The target is NifW, a nitrogenase-stabilizing/protective protein from Gammaproteobacteria.

Target sequence (possibly a single domain): MEQALDYFEIGYESKFINEHRSQIVKRFNGNLILAKPDDWFAARRTLKNAYCKVQRSQFTKETRQACRGCTTCQRC

Starting nanobody, numbered sequentially along the chain: QVQLQESGGGLVQAGGSLRLSCAASGSIISNHAITWYRQAPGKQREWVATMLSEDMAIYASSVEGRFTLSRDNAKNTVYLQMNSLKPEDTAVYYCNLKDNGVFYWGQGTQVTVSS

Every structure and binding effect here is a computational prediction, not a measurement.

## Variant 1: N31K/H32N/F103G

Would N31K/H32N/F103G bind any differently from the starting design?

Result: No, predicted binding is essentially unchanged. Binder positions 31 and 32 only grazed target Q3, so had little to lose. Glycine removes F103's packing against target Y7, but binder T50 and L52 now reach that ring, perhaps compensating. The starting design remains the incumbent.

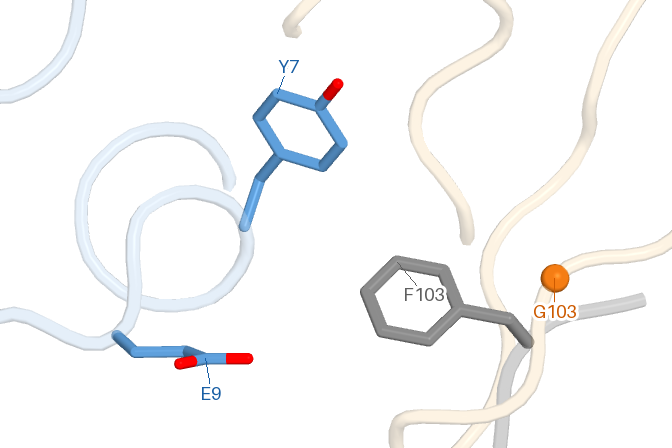
F103G near target Y7 and E9, with the old side chain gray, the new one orange and target residues blue. These views use one predicted model apiece and draw its polar contacts as dashes; the text counts only contacts that most of the models share.

## Variant 2: L52W/F103N

Up, down or flat: how does L52W/F103N affect binding?

Result: Down, by prediction. Binder L52 sat against target A4 and F28, and F103 against target Y7. Tryptophan may be too bulky, and asparagine offers less nonpolar surface, but the variant has no reliable pose to check.

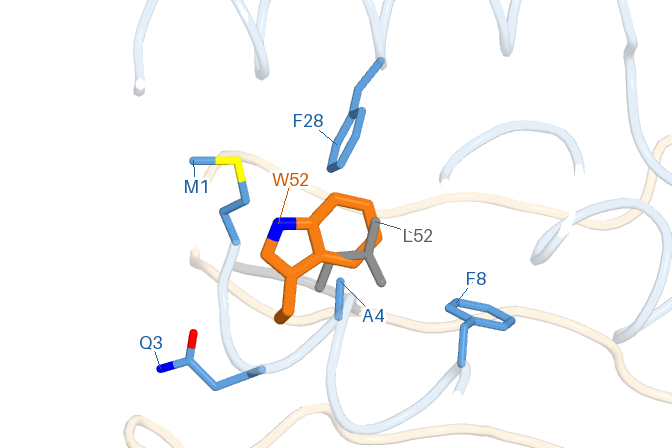
L52W among target A4, F8 and F28.

## Variant 3: I28S/H32Y/A33P

Would you expect I28S/H32Y/A33P to destabilise the complex?

Result: Yes, it is likely destabilised. Of these CDR1 residues, only A33 had a firm contact, with target Y7. Proline could constrain the backbone there, though the docking is too uncertain to tell.

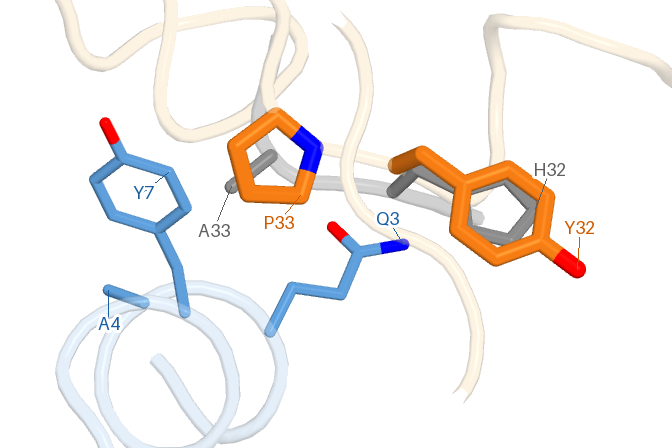
A33P and H32Y beside target Q3, A4 and Y7.

## Variant 4: N31Q/M56I/A57T

What happens to binding with N31Q/M56I/A57T?

Result: It likely goes down. Binder N31 and A57 were peripheral, while M56 lay against target M1, V25 and F28. Shorter, branched isoleucine may not span that patch; no dependable pose emerges.

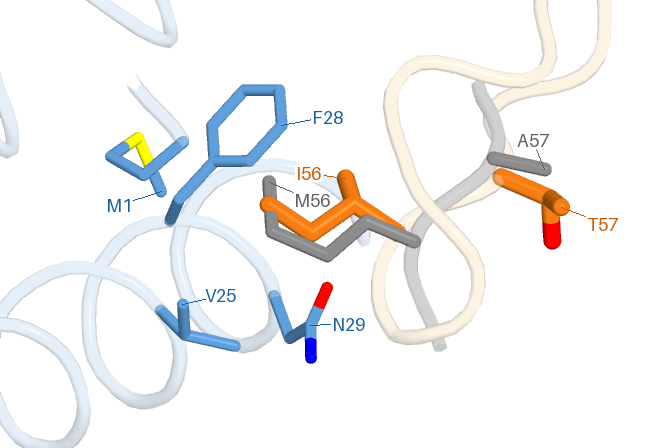
M56I and A57T near target M1, V25, F28 and N29.

## Variant 5: T50S/K98N/F103T

Would T50S/K98N/F103T bind any differently from the incumbent?

Result: Yes, much more weakly in the prediction. Binder T50 touched target F8, K98 and F103 both leaned on target Y7, and K98 formed a salt bridge with target D6. The new pose is unresolved, but all three side chains shrink, and asparagine cannot supply lysine's charge.

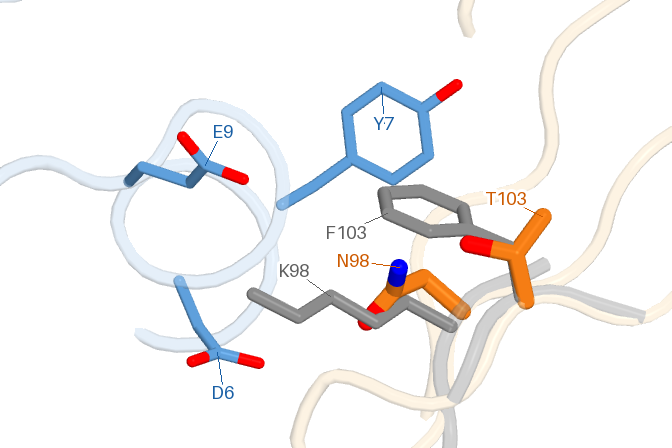
K98N and F103T by target D6, Y7 and E9, with the variant laid onto the earlier pose.

## Variant 6: M56I/N96I/K98N

Does M56I/N96I/K98N send binding up, down or leave it flat?

Result: Sharply down, as computed. Two earlier mutations return alongside N96I, which removes the amide that hydrogen-bonded to target Y7. Stripping polar partners from target D6 and Y7 together is a plausible cause, though the binder cannot be placed reliably.

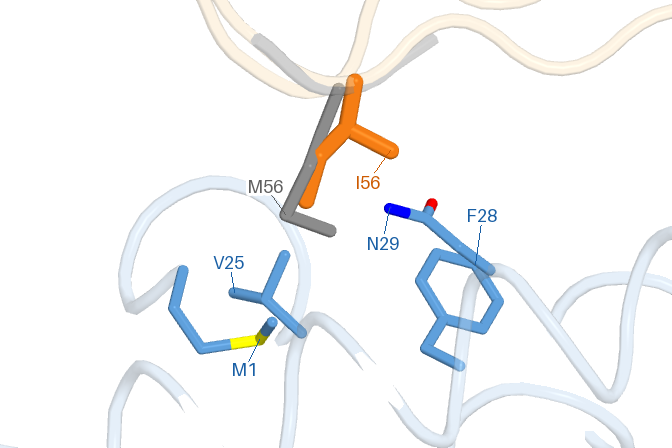
M56I near target M1, V25 and F28.

## Variant 7: A33L/Y59F/F103L

Should A33L/Y59F/F103L destabilise the complex?

Result: Yes, it is likely much less stable. Binder A33 and F103 both touched target Y7, while Y59 only brushed target P37. Since variant 1 tolerated losing the F103 ring, crowding by leucine at 33 is a suspect, with no trustworthy pose to confirm it.

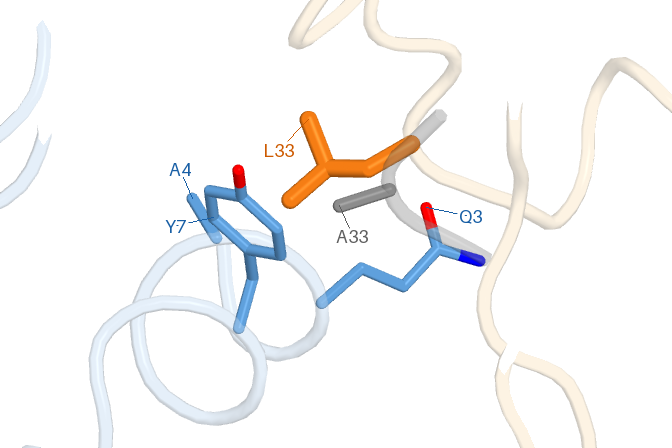
A33L beside target Q3, A4 and Y7.

## Variant 8: A33V/S53D/I58M

How does binding respond to A33V/S53D/I58M?

Result: It likely rises a great deal. Binder V33 keeps alanine's contact with target Y7 and adds Q3 and A4. Position 53, previously idle, now hydrogen-bonds to the backbone of target M1. Flexible M58 trades target P37 for F8 while keeping F28, L32 and A43. Fuller packing and a new polar anchor could both contribute. This becomes the incumbent.

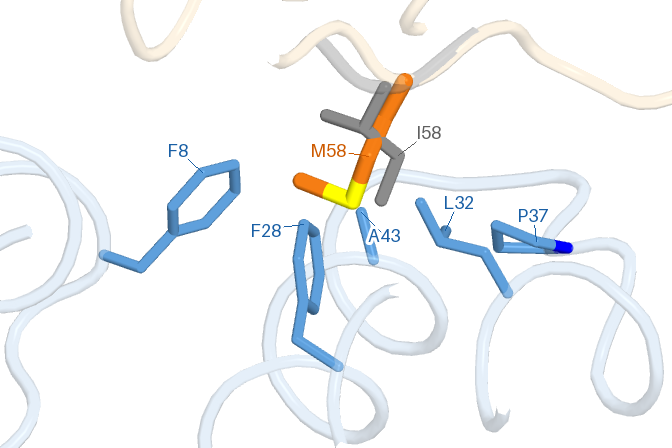
I58M among target F8, F28, L32, P37 and A43.

## Variant 9: H32L/M58L/N96I

Would H32L/M58L/N96I change how the incumbent binds?

Result: Yes, binding is predicted to be far weaker. Binder position 32 still only skims target Q3, but L58 loses target F8 and F28, and I96 lets go of target Y7. The pose shifts, and binder V33 loses target Q3 and A4. Hydrophobicity alone seems no substitute for reach and hydrogen bonding.

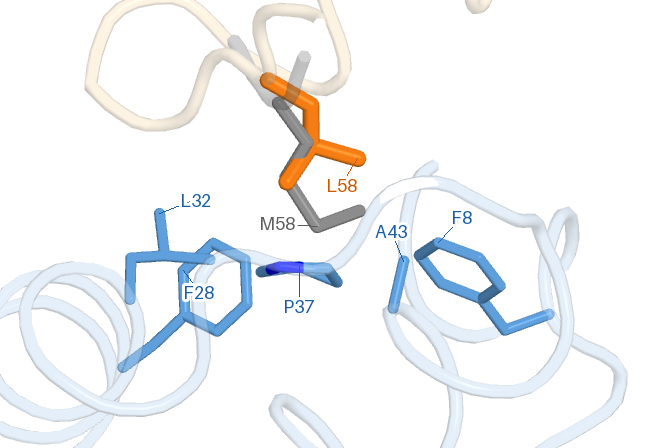
M58L with target F8, F28, L32 and A43.

## Variant 10: S30T/L52M/N96I

Up, down or flat for S30T/L52M/N96I?

Result: Predicted to go far down. Binder S30 was marginal, whereas L52 nestled against target A4 and F28. The docking is uncertain, but N96I again removes a hydrogen-bond partner for target Y7, making it a recurring suspect.

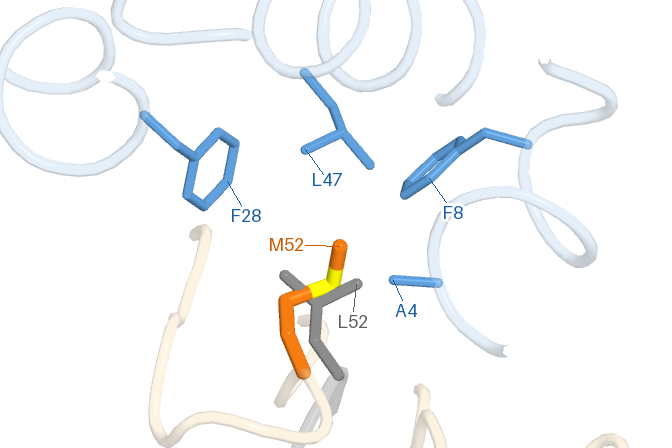
L52M near target A4, F8 and F28.

## Variant 11: V33T/L52Y

Would you expect V33T/L52Y to destabilise the complex?

Result: Yes, stability likely falls. Binder T33 swaps packing on target Q3 and A4 for hydrogen bonds to their backbone. Y52 keeps target F28 and hydrogen-bonds to N29 but leaves A4, while binder M56 loses target F28. The new polar bonds apparently do not repay the lost packing.

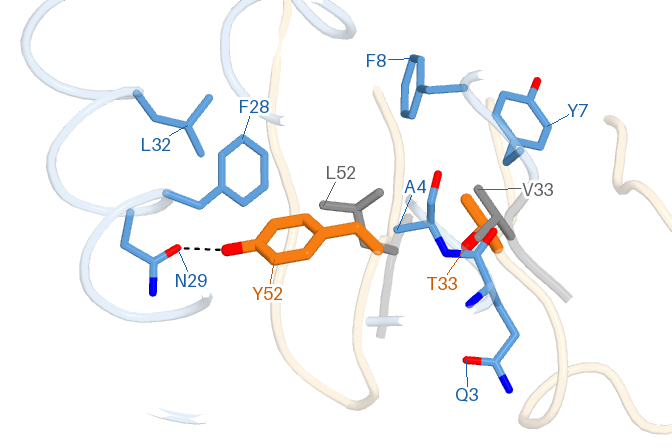
V33T and L52Y with target Q3, A4, Y7, F28 and N29.

## Variant 12: T50N/N96S/L97F

What happens to binding with T50N/N96S/L97F?

Result: It likely drops steeply. Binder N50 gives up threonine's contact with target F8, and neither S96 nor F97 holds target Y7. Binder T35 also loses its hydrogen bond to that tyrosine. Serine is polar, but may be too short to replace asparagine at 96.

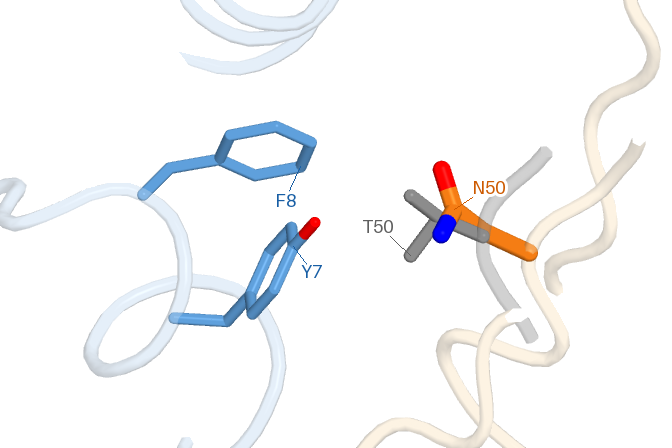
T50N beside target Y7 and F8.

## Variant 13: V33P/M58I/D99E

Would V33P/M58I/D99E bind any differently from the incumbent?

Result: Yes, it is expected to bind more weakly. Binder P33 retains target Y7 but not Q3 or A4, I58 loses target A43, and position 99 stays out of contact. Binder Y37 also drops its hydrogen bond to target Y7. Thinner packing at 33 and 58 may be responsible.

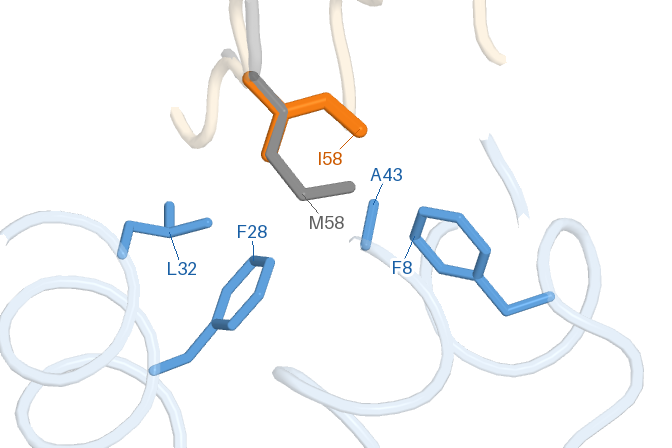
M58I among target F8, F28, L32 and A43.

## Variant 14: L52Y/K98Y

Does L52Y/K98Y move binding up, down or not at all?

Result: Strongly down, in the model. Binder Y52 trades target A4 for Y7 and F8, keeping F28. Y98 hydrogen-bonds to target D6 but, being neutral, cannot keep the salt bridge. The pose shifts and binder T35 loses its hydrogen bond to target Y7, so added bulk and lost charge may both matter.

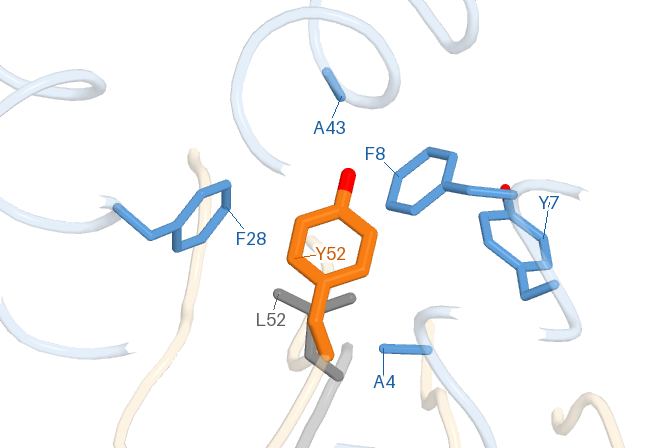
L52Y with target A4, Y7, F8 and F28.

## Variant 15: I28S/F103Y

Should I28S/F103Y destabilise the complex?

Result: No, it is likely stabilised. Binder position 28 makes no lasting contact either way. Y103 keeps the ring against target Y7 and adds hydrogen bonds to that residue's backbone and to target E9. Gaining polar bonds without sacrificing packing is the likelier explanation, though it is not tested alone. This is the new incumbent.

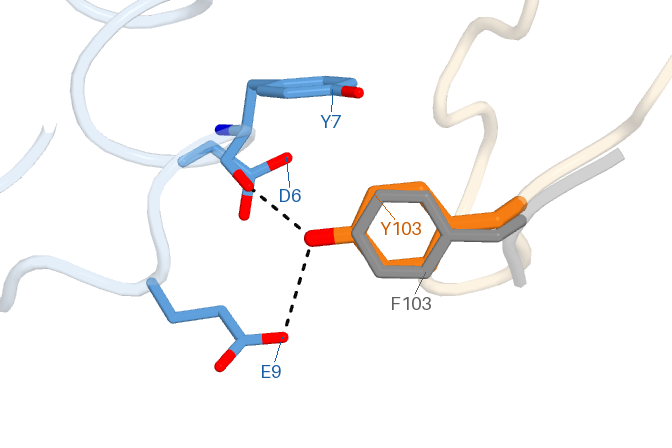
F103Y beside target D6, Y7 and E9.

## Variant 16: D53E/L97F/Y103R

How does binding respond to D53E/L97F/Y103R?

Result: It likely falls a long way. Arginine removes the ring that sat on target Y7, and glutamate may overshoot the target M1 backbone that D53 bonded to. Binder L97 had only a glancing contact. Without a credible pose, these remain guesses.

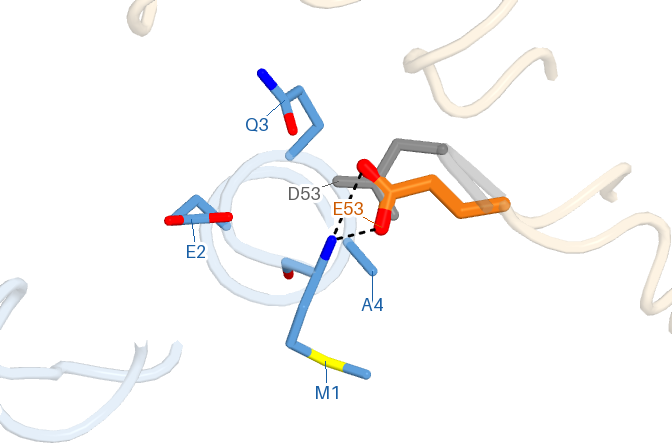
D53E near target M1, E2, Q3 and A4.

## Variant 17: T35R/L52F/D53S

Would T35R/L52F/D53S bind differently from the incumbent?

Result: Yes, predicted binding is far weaker. Long, charged arginine replaces a small threonine that both touched and hydrogen-bonded to target Y7. Phenylalanine adds bulk by target F28, and serine removes the carboxylate by target M1. Any could hurt, and the structure is too uncertain to separate them.

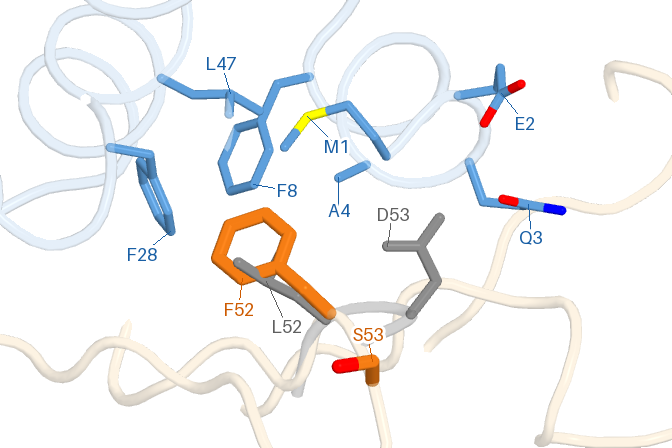
L52F and D53S near target M1, A4, F8 and F28, with the variant laid onto the earlier pose.

## Variant 18: E54D/A57L/D99E

Up, down or flat for E54D/A57L/D99E?

Result: Up, by prediction. Binder E54 had no stable contact, but the shorter D54 forms a salt bridge with target R21, hydrogen-bonds to M1's backbone and rests against M1 and V25. Neighbouring binder D53 gains bonds to the backbone of target E2 and A4. With L57 only grazing the target and E99 clear of it, D54 is the probable driver, despite lying near acidic target E2. This variant becomes the incumbent.

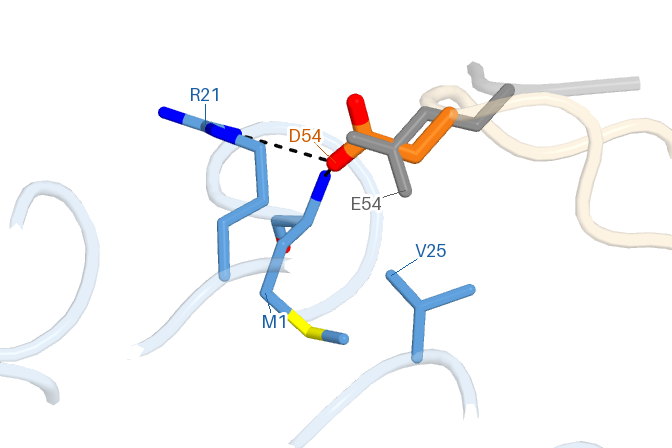
E54D with target M1, R21 and V25.

## Variant 19: T50G/D54L/N96I

Would you expect T50G/D54L/N96I to destabilise the complex?

Result: Yes, and likely severely. Binder G50 loses target F8, L54 loses every contact the aspartate made, and I96 loses target Y7. Hydrogen bonds from binder T35 and Y37 to that tyrosine also vanish, suggesting that its partners depend on one another.

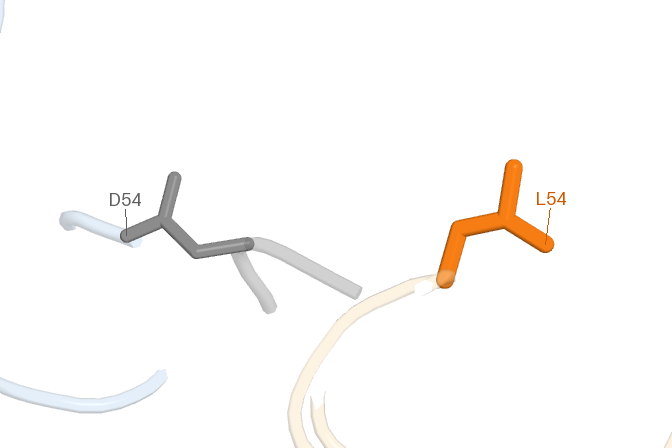
D54L, with the old binder laid onto the new pose and no target residue close enough to draw.

## What this target wants

The best design is variant 18, which carries I28S/A33V/S53D/E54D/A57L/I58M/D99E/F103Y. Its interface is modelled with confidence, and it is predicted to bind far better than the starting design.

Final sequence: QVQLQESGGGLVQAGGSLRLSCAASGSSISNHVITWYRQAPGKQREWVATMLDDDMLMYASSVEGRFTLSRDNAKNTVYLQMNSLKPEDTAVYYCNLKENGVYYWGQGTQVTVSS

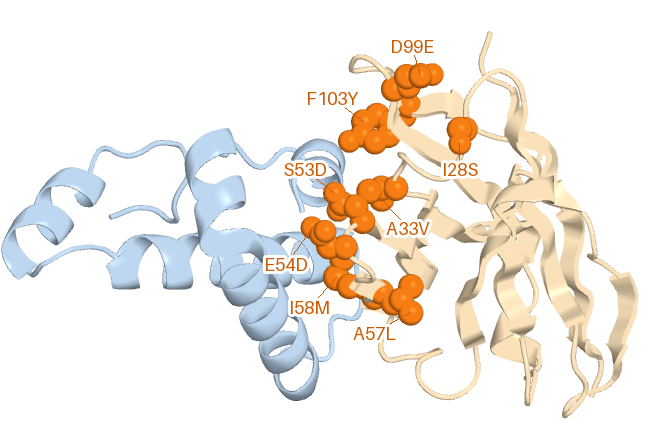
The final complex, with the target pale blue, the binder pale orange and side chains that differ from the start as orange spheres.

Mutations always came in groups, so preferences at single positions are inferences.

Above all, the predictions favor surrounding target Y7. Binder T35, Y37 and N96 hydrogen-bond to it, while V33, K98 and Y103 lie against it. Positively charged K98 also pairs with target D6, and Y103 reaches target E9.

For the nonpolar surface around target F8, F28 and L32, they favor medium-sized, largely nonpolar side chains: binder T50, L52, M56 and M58. Framework W47 and S61, never varied, cover target residues 36 to 40. At the target's N-terminus, short acids at binder 53 and 54 suit the backbone, with D54 also meeting target R21.

The predictions argue against replacing binder N96 or K98, since every such variant fared far worse. They also disfavor aromatics at binder 52, proline or leucine at 33, and trading established packing for hydrogen bonds.